# Nanobody replacements against ribosome-binding factor A

Target, ribosome-binding factor A from a Gammaproteobacteria bacterium: MPREFTRNVRIAEAIRRITAPEIDSLARAAGLGMVTITDVNVASDLSIACIYVSVYGTSSAPTKLEPLRDALPQLRSKVAHELRLKKMPKLIFELDKSVSHGARISELLSSPKSRH

Starting nanobody, numbered sequentially along its chain: QVQLQESGGGLVQAGGSLRLSCAASGSTSNIKDMGWYRQAPGKEREFVAGISRGGDADYADSVKGRFTISRDNAKNTVYLQMNSLKPEDTAVYYCAVQTTVPPFRGSPAPMYRFYWGQGTQVTVSS

Structure prediction before any mutation:
Amino acid sequence: MPREFTRNVRIAEAIRRITAPEIDSLARAAGLGMVTITDVNVASDLSIACIYVSVYGTSSAPTKLEPLRDALPQLRSKVAHELRLKKMPKLIFELDKSVSHGARISELLSSPKSRH
Amino acid sequence: QVQLQESGGGLVQAGGSLRLSCAASGSTSNIKDMGWYRQAPGKEREFVAGISRGGDADYADSVKGRFTISRDNAKNTVYLQMNSLKPEDTAVYYCAVQTTVPPFRGSPAPMYRFYWGQGTQVTVSS
Repeated sequence: MPREFTRNVRIAEAIRRITAPEIDSLARAAGLGMVTITDVNVASDLSIACIYVSVYGTSSAPTKLEPLRDALPQLRSKVAHELRLKKMPKLIFELDKSVSHGARISELLSSPKSRH
Repeated sequence: QVQLQESGGGLVQAGGSLRLSCAASGSTSNIKDMGWYRQAPGKEREFVAGISRGGDADYADSVKGRFTISRDNAKNTVYLQMNSLKPEDTAVYYCAVQTTVPPFRGSPAPMYRFYWGQGTQVTVSS
């Protein structure tokens, strides 16, 4: 449905754009190393949006994403404010496991350069 | 992962025509909608045209009647035929695709992921 295409694209791009600097700042402050958003997946009904992140150069901690998860209410508020959405998705973080898995590293090396 | 490559941009006189192409490669089996956005200097990126897998098309009001979107599902390629071009159409044109991914943690709603091309410049001189 092209109408859902425009709505959901705008929401996914806004989530990536608005949250990336905050995530970078929080990751530096929490000693998580370099954190990159690899995907934003949005439910068709806008109930949920999943922000996938990868983490490099980290010191080991039991819950690497906890500092980011603690900031979710503020991140959600910033996104909702800019987009003026009637229904703002719940935001969640998930770890993108593709970089830490050997088979996934091989797949990345076979991909076009645009995604180093 | 889906990679997108736009082509067909360039410099054209007002009233002229261009045809943009965007080929998708990689994990293309879950591509749903494909489309075009554009961004002029100092402006936000705006929707131009979109087309479903079944061929249902939608257009921004500013391009209706002048632009035609089409797709070739066998080649995973979307096209934008741009006729009667105006200087206001000058922008970087971005291909975009929407893919479906598995529902999150048992949610019944499908999840969408979006991919973008690097853009192709269209310049319309008066």

All structures and binding changes described here are a computational model's predictions, and none is an experimental observation.

1. What does F114Y, in the nanobody's CDR3, do to the starting design? Prediction: The mutant is inferior by the score. Phe114 rests against Asn8, Val9 and Ala12 on a target helix, whereas the mutant cannot be placed reliably on the target. An added hydroxyl may suit this largely nonpolar patch poorly. The starting design remains the current lead.

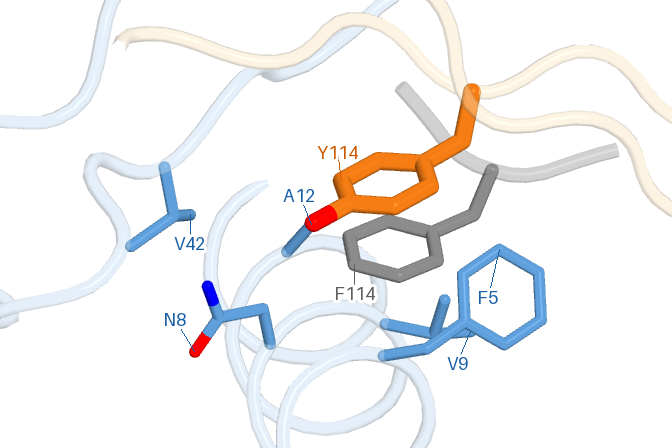
F114Y beside target Phe5, Asn8, Val9, Ala12 and Val42, with the old side chain gray, the new one orange and target residues blue. In every panel, a dashed line is a polar contact in that particular model; the text counts only contacts that most of the models share.

2. How does P110D in CDR3 fare? Prediction: By the score it is inferior, and it is dropped. Pro110 lies against target Ser44, and their backbones share a hydrogen bond. The mutant's binding mode is uncertain, but a charged side chain may be costly so close to that pairing.

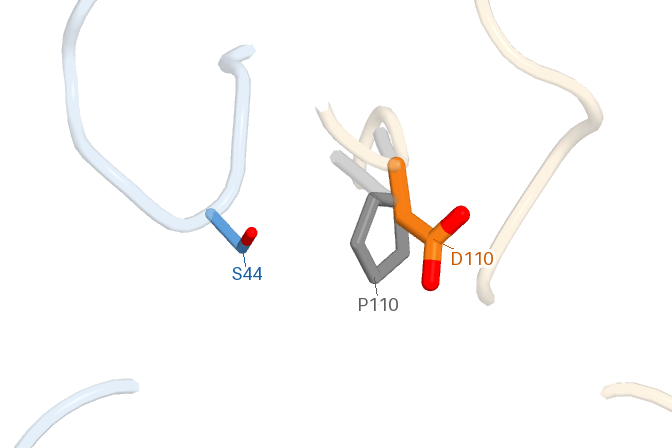
P110D beside target Ser44.

3. What if CDR3 takes both F104R and P110I? Prediction: The pair is inferior to the current lead by the score. Phe104 normally covers Ile48, Ile92 and Glu94 on the target's strands, while Pro110 meets target Ser44. No dependable complex emerges. Arginine could be a poor partner for the target's isoleucines, though this mutant cannot separate the two replacements.

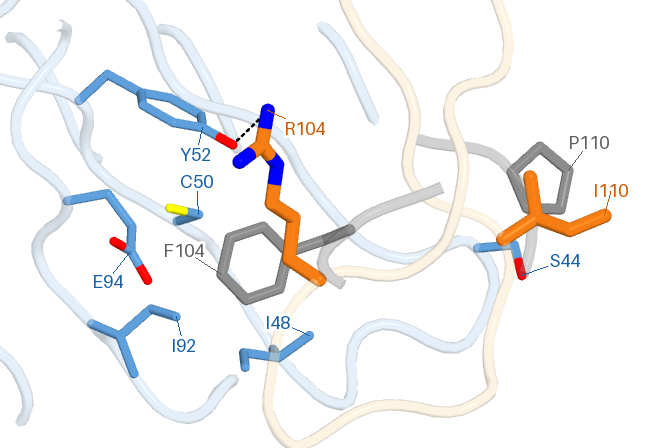
F104R and P110I with target Ser44, Ile48, Ile92 and Glu94.

4. How does R105S with F114L, both in CDR3, compare? Prediction: It is far inferior by the score. Arg105 has no consistent target contact in the current lead, while Phe114 sits on the helix. Leucine may cover that surface less well than a ring, but with two replacements and no trustworthy structure, the cause stays open.

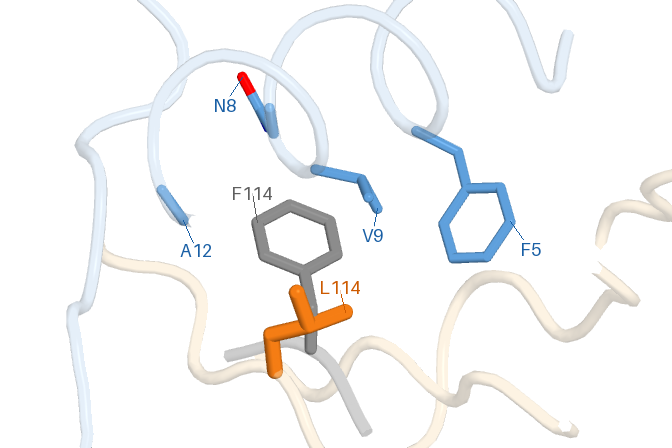
F114L beside target Phe5, Asn8, Val9 and Ala12.

5. What follows from F104I and Y112K in CDR3? Prediction: The score marks this mutant as far inferior. In the current lead, Tyr112 touches target Asn8 and Ser44 and pairs its backbone with that of Val42. The mutant, whose placement is unresolved, gives up aromatic rings at both 104 and 112, and either loss could matter.

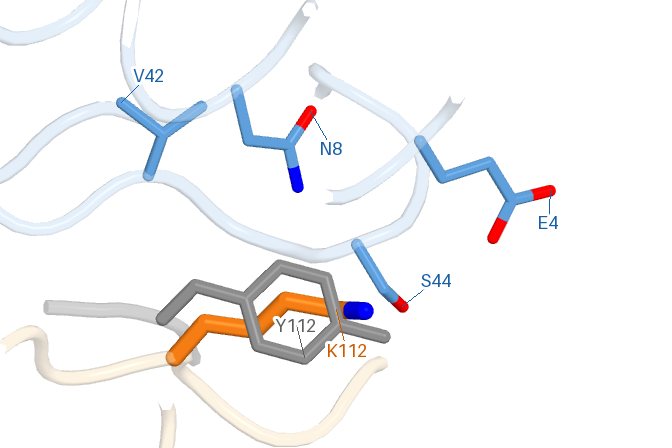
Y112K beside target Glu4, Asn8, Val42 and Ser44.

6. What does F104G do alone? Prediction: It is far inferior by the score. Glycine removes the side chain that lies across target Ile48, Ile92 and Glu94, and no reliable arrangement results. Lost nonpolar contact and a floppier loop are both plausible causes.

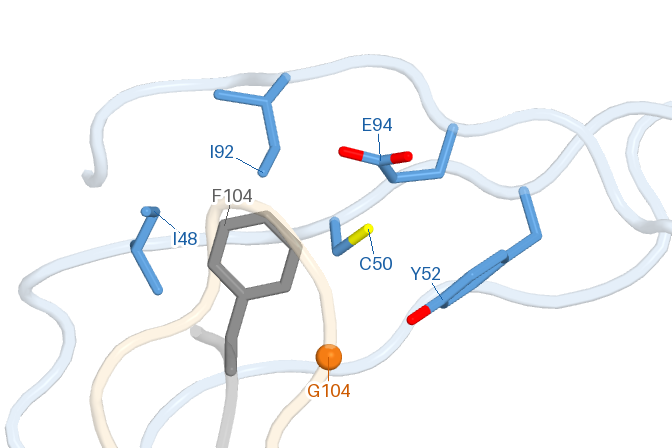
F104G laid onto the earlier design's pose, with target Ile48, Cys50, Tyr52, Ile92 and Glu94.

7. How does F104Y fare at the same position? Prediction: It is far superior by the score and becomes the current lead. Tyr104 keeps the contacts with target Ile48, Ile92 and Glu94, adds Cys50, and hydrogen-bonds to Glu94. Nanobody Met111 also exchanges target Ile48 for Cys50. The likely advantage is that the ring still covers the nonpolar surface while the hydroxyl finds a polar partner.

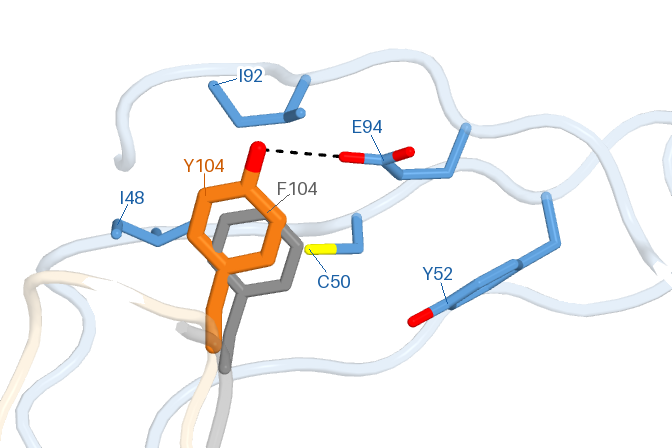
F104Y beside target Ile48, Cys50, Tyr52, Ile92 and Glu94.

8. What is the effect of D33T in CDR1? Prediction: The mutant is far inferior by the score, so Asp33 stays. The aspartate sits against target Phe5, and the threonine version has no convincing fit. Aspartate's shape or charge may matter here, though this contact alone does not explain so large a loss.

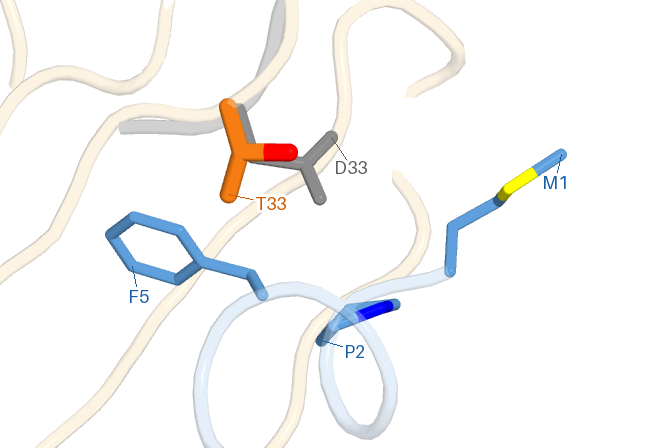
D33T laid onto the earlier design's pose, with target Met1, Pro2 and Phe5.

9. What comes of A57R in CDR2 with T99S in CDR3? Prediction: The pair is superior by the score, and both are carried forward. Position 57 only grazes target Pro2 before and after, and position 99 has no stable target contact in either form. Elsewhere, framework Arg45 gains a salt bridge to target Glu13, while Tyr112 loses target Glu4 and Asn8, and Phe114 loses target Phe5. The benefit may be indirect and cannot be assigned to either replacement.

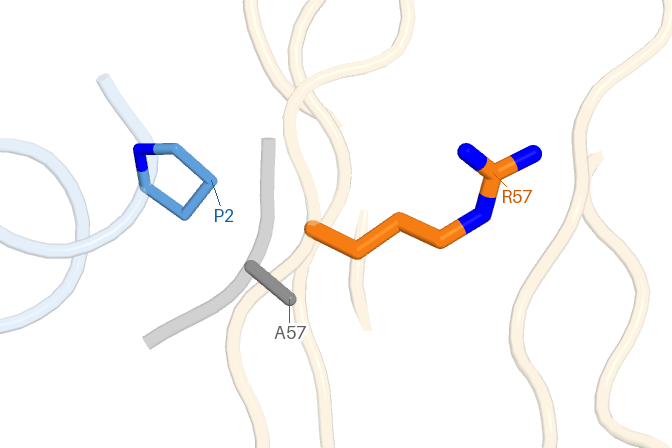
A57R beside target Pro2.

10. How about I51Y in CDR2 with R113S in CDR3? Prediction: The mutant is about level by the score, and the current lead stands. Position 51 loses a marginal touch on target Pro2. Arg113 contacts target Asp39 and Asn41, forming a salt bridge with the former, whereas Ser113 offers a hydrogen bond to Asp39. One polar interaction may be standing in for another.

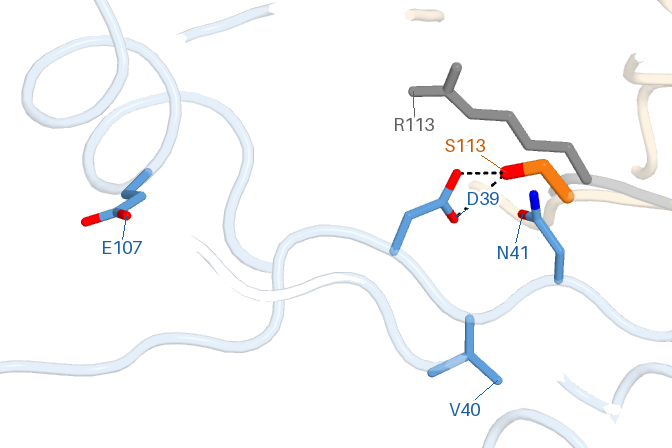
R113S beside target Asp39, Val40 and Asn41.

11. What does S107Y in CDR3 do? Prediction: By the score it is superior, and it joins the current lead. Ser107 scarcely reaches target Ser47 and Ile48, while Tyr107 settles against both and hydrogen-bonds to target Lys90. A longer side chain seems to close a gap that serine leaves open.

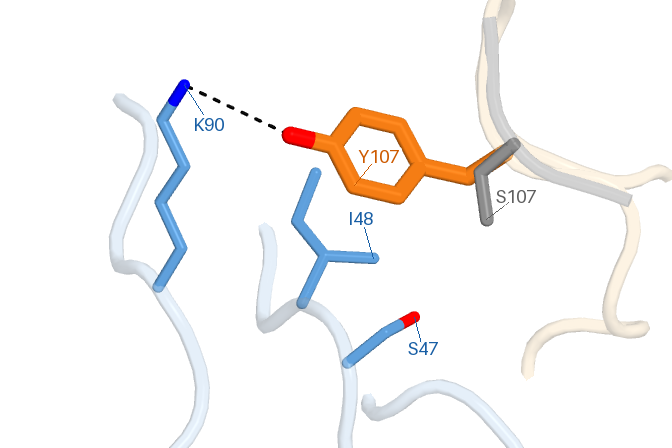
S107Y beside target Ser47, Ile48 and Lys90.

12. What happens with M34V in CDR1 and P110N in CDR3? Prediction: This mutant is far inferior by the score. Position 34 only brushes target Phe5 either way. Asn110 keeps the backbone pairing with target Ser44 but loses proline's close packing and a further hydrogen bond there. Nanobody Gln98 also loses its hydrogen bond to target Asn8, and Tyr107 its contact with target Ser47. CDR3 may be seated less well, through either replacement or both.

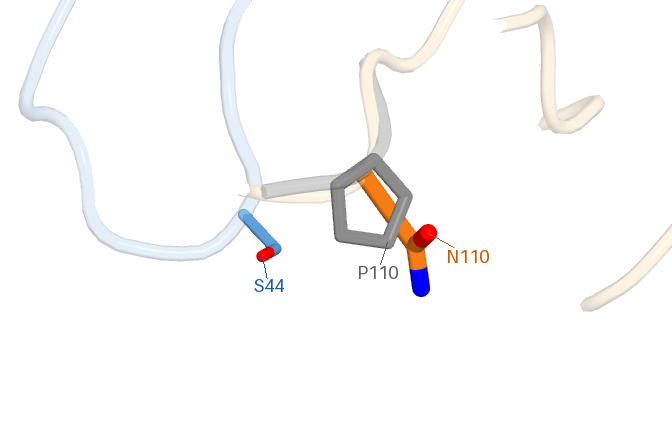
P110N beside target Ser44.

13. How does D33N in CDR1 compare? Prediction: It proves far inferior by the score. Asn33 still meets target Phe5, but the nanobody shifts on the target and Gln98 loses its hydrogen bond to target Asn8. Asparagine is nearly the same size as aspartate, so this result and D33T together suggest that the carboxylate helps organize the binding surface.

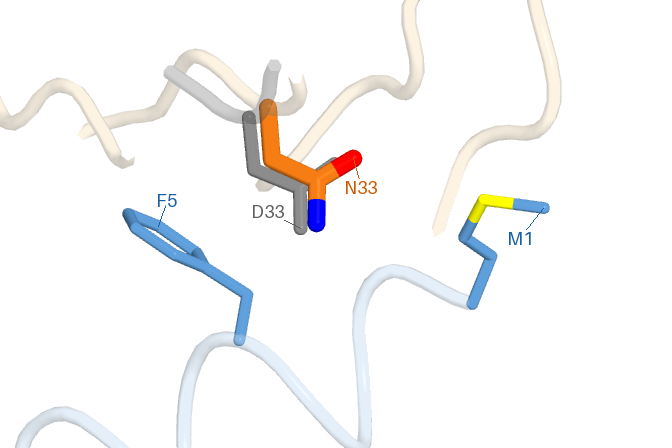
D33N beside target Met1 and Phe5.

14. What does Y107E in CDR3 change? Prediction: The score finds it roughly equivalent, and Tyr107 is retained. Glu107 keeps contact with target Ile48 but lacks the Ser47 contact and the hydrogen bond to Lys90. Reaching Ile48, which tyrosine and glutamate both do better than serine, may be what counts.

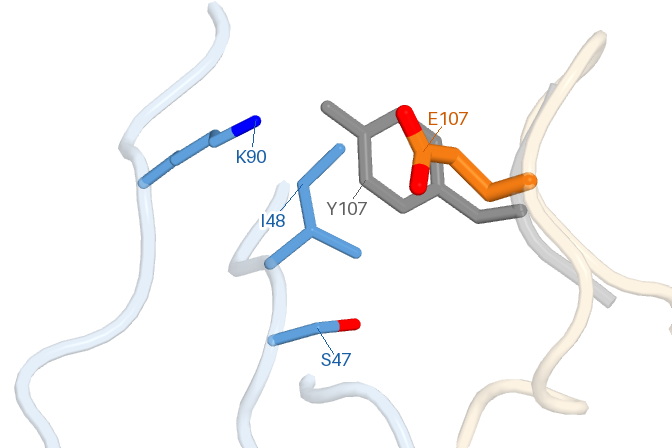
Y107E beside target Ser47, Ile48 and Lys90.

15. How does S52N in CDR2 fare with P110I in CDR3? Prediction: The pair is comparable to the current lead by the score and is not adopted. Position 52 stays on the fringe of target Met1 and Pro2. Ile110 loses proline's packing against target Ser44 but preserves the hydrogen bonding. Proline therefore seems replaceable, which makes F104R the likelier cause of mutant 3's decline.

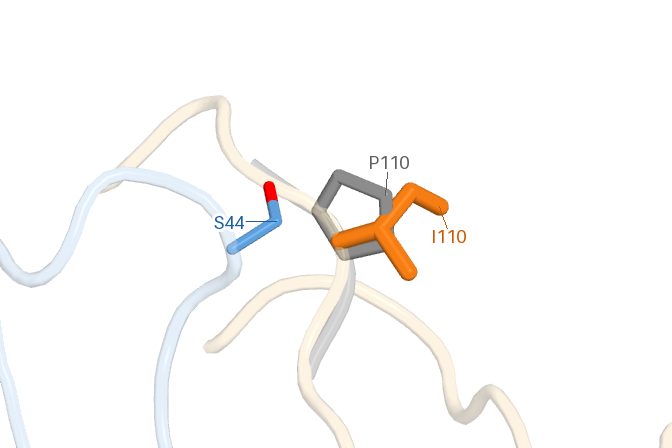
P110I beside target Ser44.

16. What results from G35L in CDR1 with M111D in CDR3? Prediction: The mutant is far inferior by the score. Gly35 lies just within reach of target Phe5, and Met111 spreads over target Asn41, Val42, Ala43, Ile48 and Cys50. The new contacts cannot be determined with confidence. Aspartate may bury a charge in a mostly nonpolar site, and leucine may crowd Phe5, but neither effect is isolated.

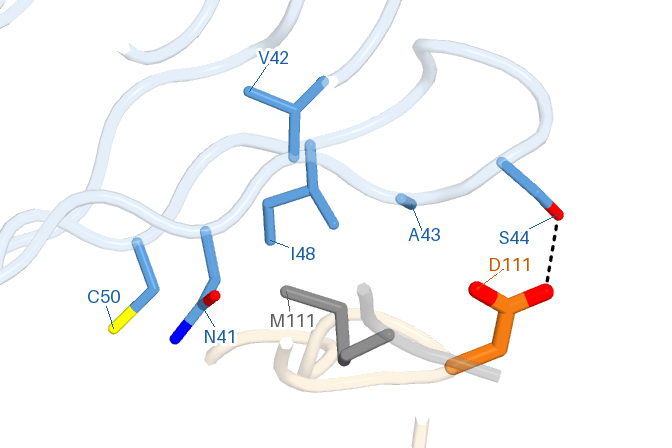
M111D beside target Asn41, Val42, Ala43, Ile48 and Cys50.

The best design overall is mutant 11, which carries A57R, T99S, F104Y and S107Y. It is far superior to the start by the score, and its interface is predicted with confidence.

Final sequence: QVQLQESGGGLVQAGGSLRLSCAASGSTSNIKDMGWYRQAPGKEREFVAGISRGGDRDYADSVKGRFTISRDNAKNTVYLQMNSLKPEDTAVYYCAVQSTVPPYRGYPAPMYRFYWGQGTQVTVSS

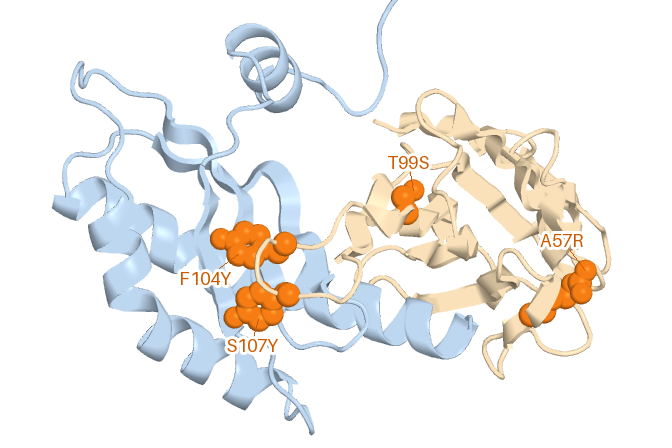
The whole final complex, with the target pale blue, the nanobody pale orange and the side chains that differ from the start as orange spheres.

Against this target, the predictions favor a CDR3 that covers the strands and reaches the neighboring helix. The clearest preference is tyrosine at 104, with its ring over target Ile48, Cys50 and Ile92 and a hydrogen bond to Glu94. Position 107 benefits from a side chain long enough to reach target Ile48. Positions 110 and 112 pair their backbones with target Ser44 and Val42, and proline or isoleucine serves at 110. Between them, Met111 supplies broad nonpolar contact, while arginine or serine at 113 can engage target Asp39.

On the helix, the predictions favor keeping Phe114 against target Asn8, Val9 and Ala12, and Asp33 beside target Phe5, supported by nanobody Tyr37, Phe47, Gln98 and Trp116. They disfavor removing the ring at 104, adding a hydroxyl at 114, placing aspartate at 110, and exchanging Asp33 even for a similar neutral residue. Aspartate at 111, lysine at 112 and leucine at 114 also look risky, though each appears only alongside another replacement.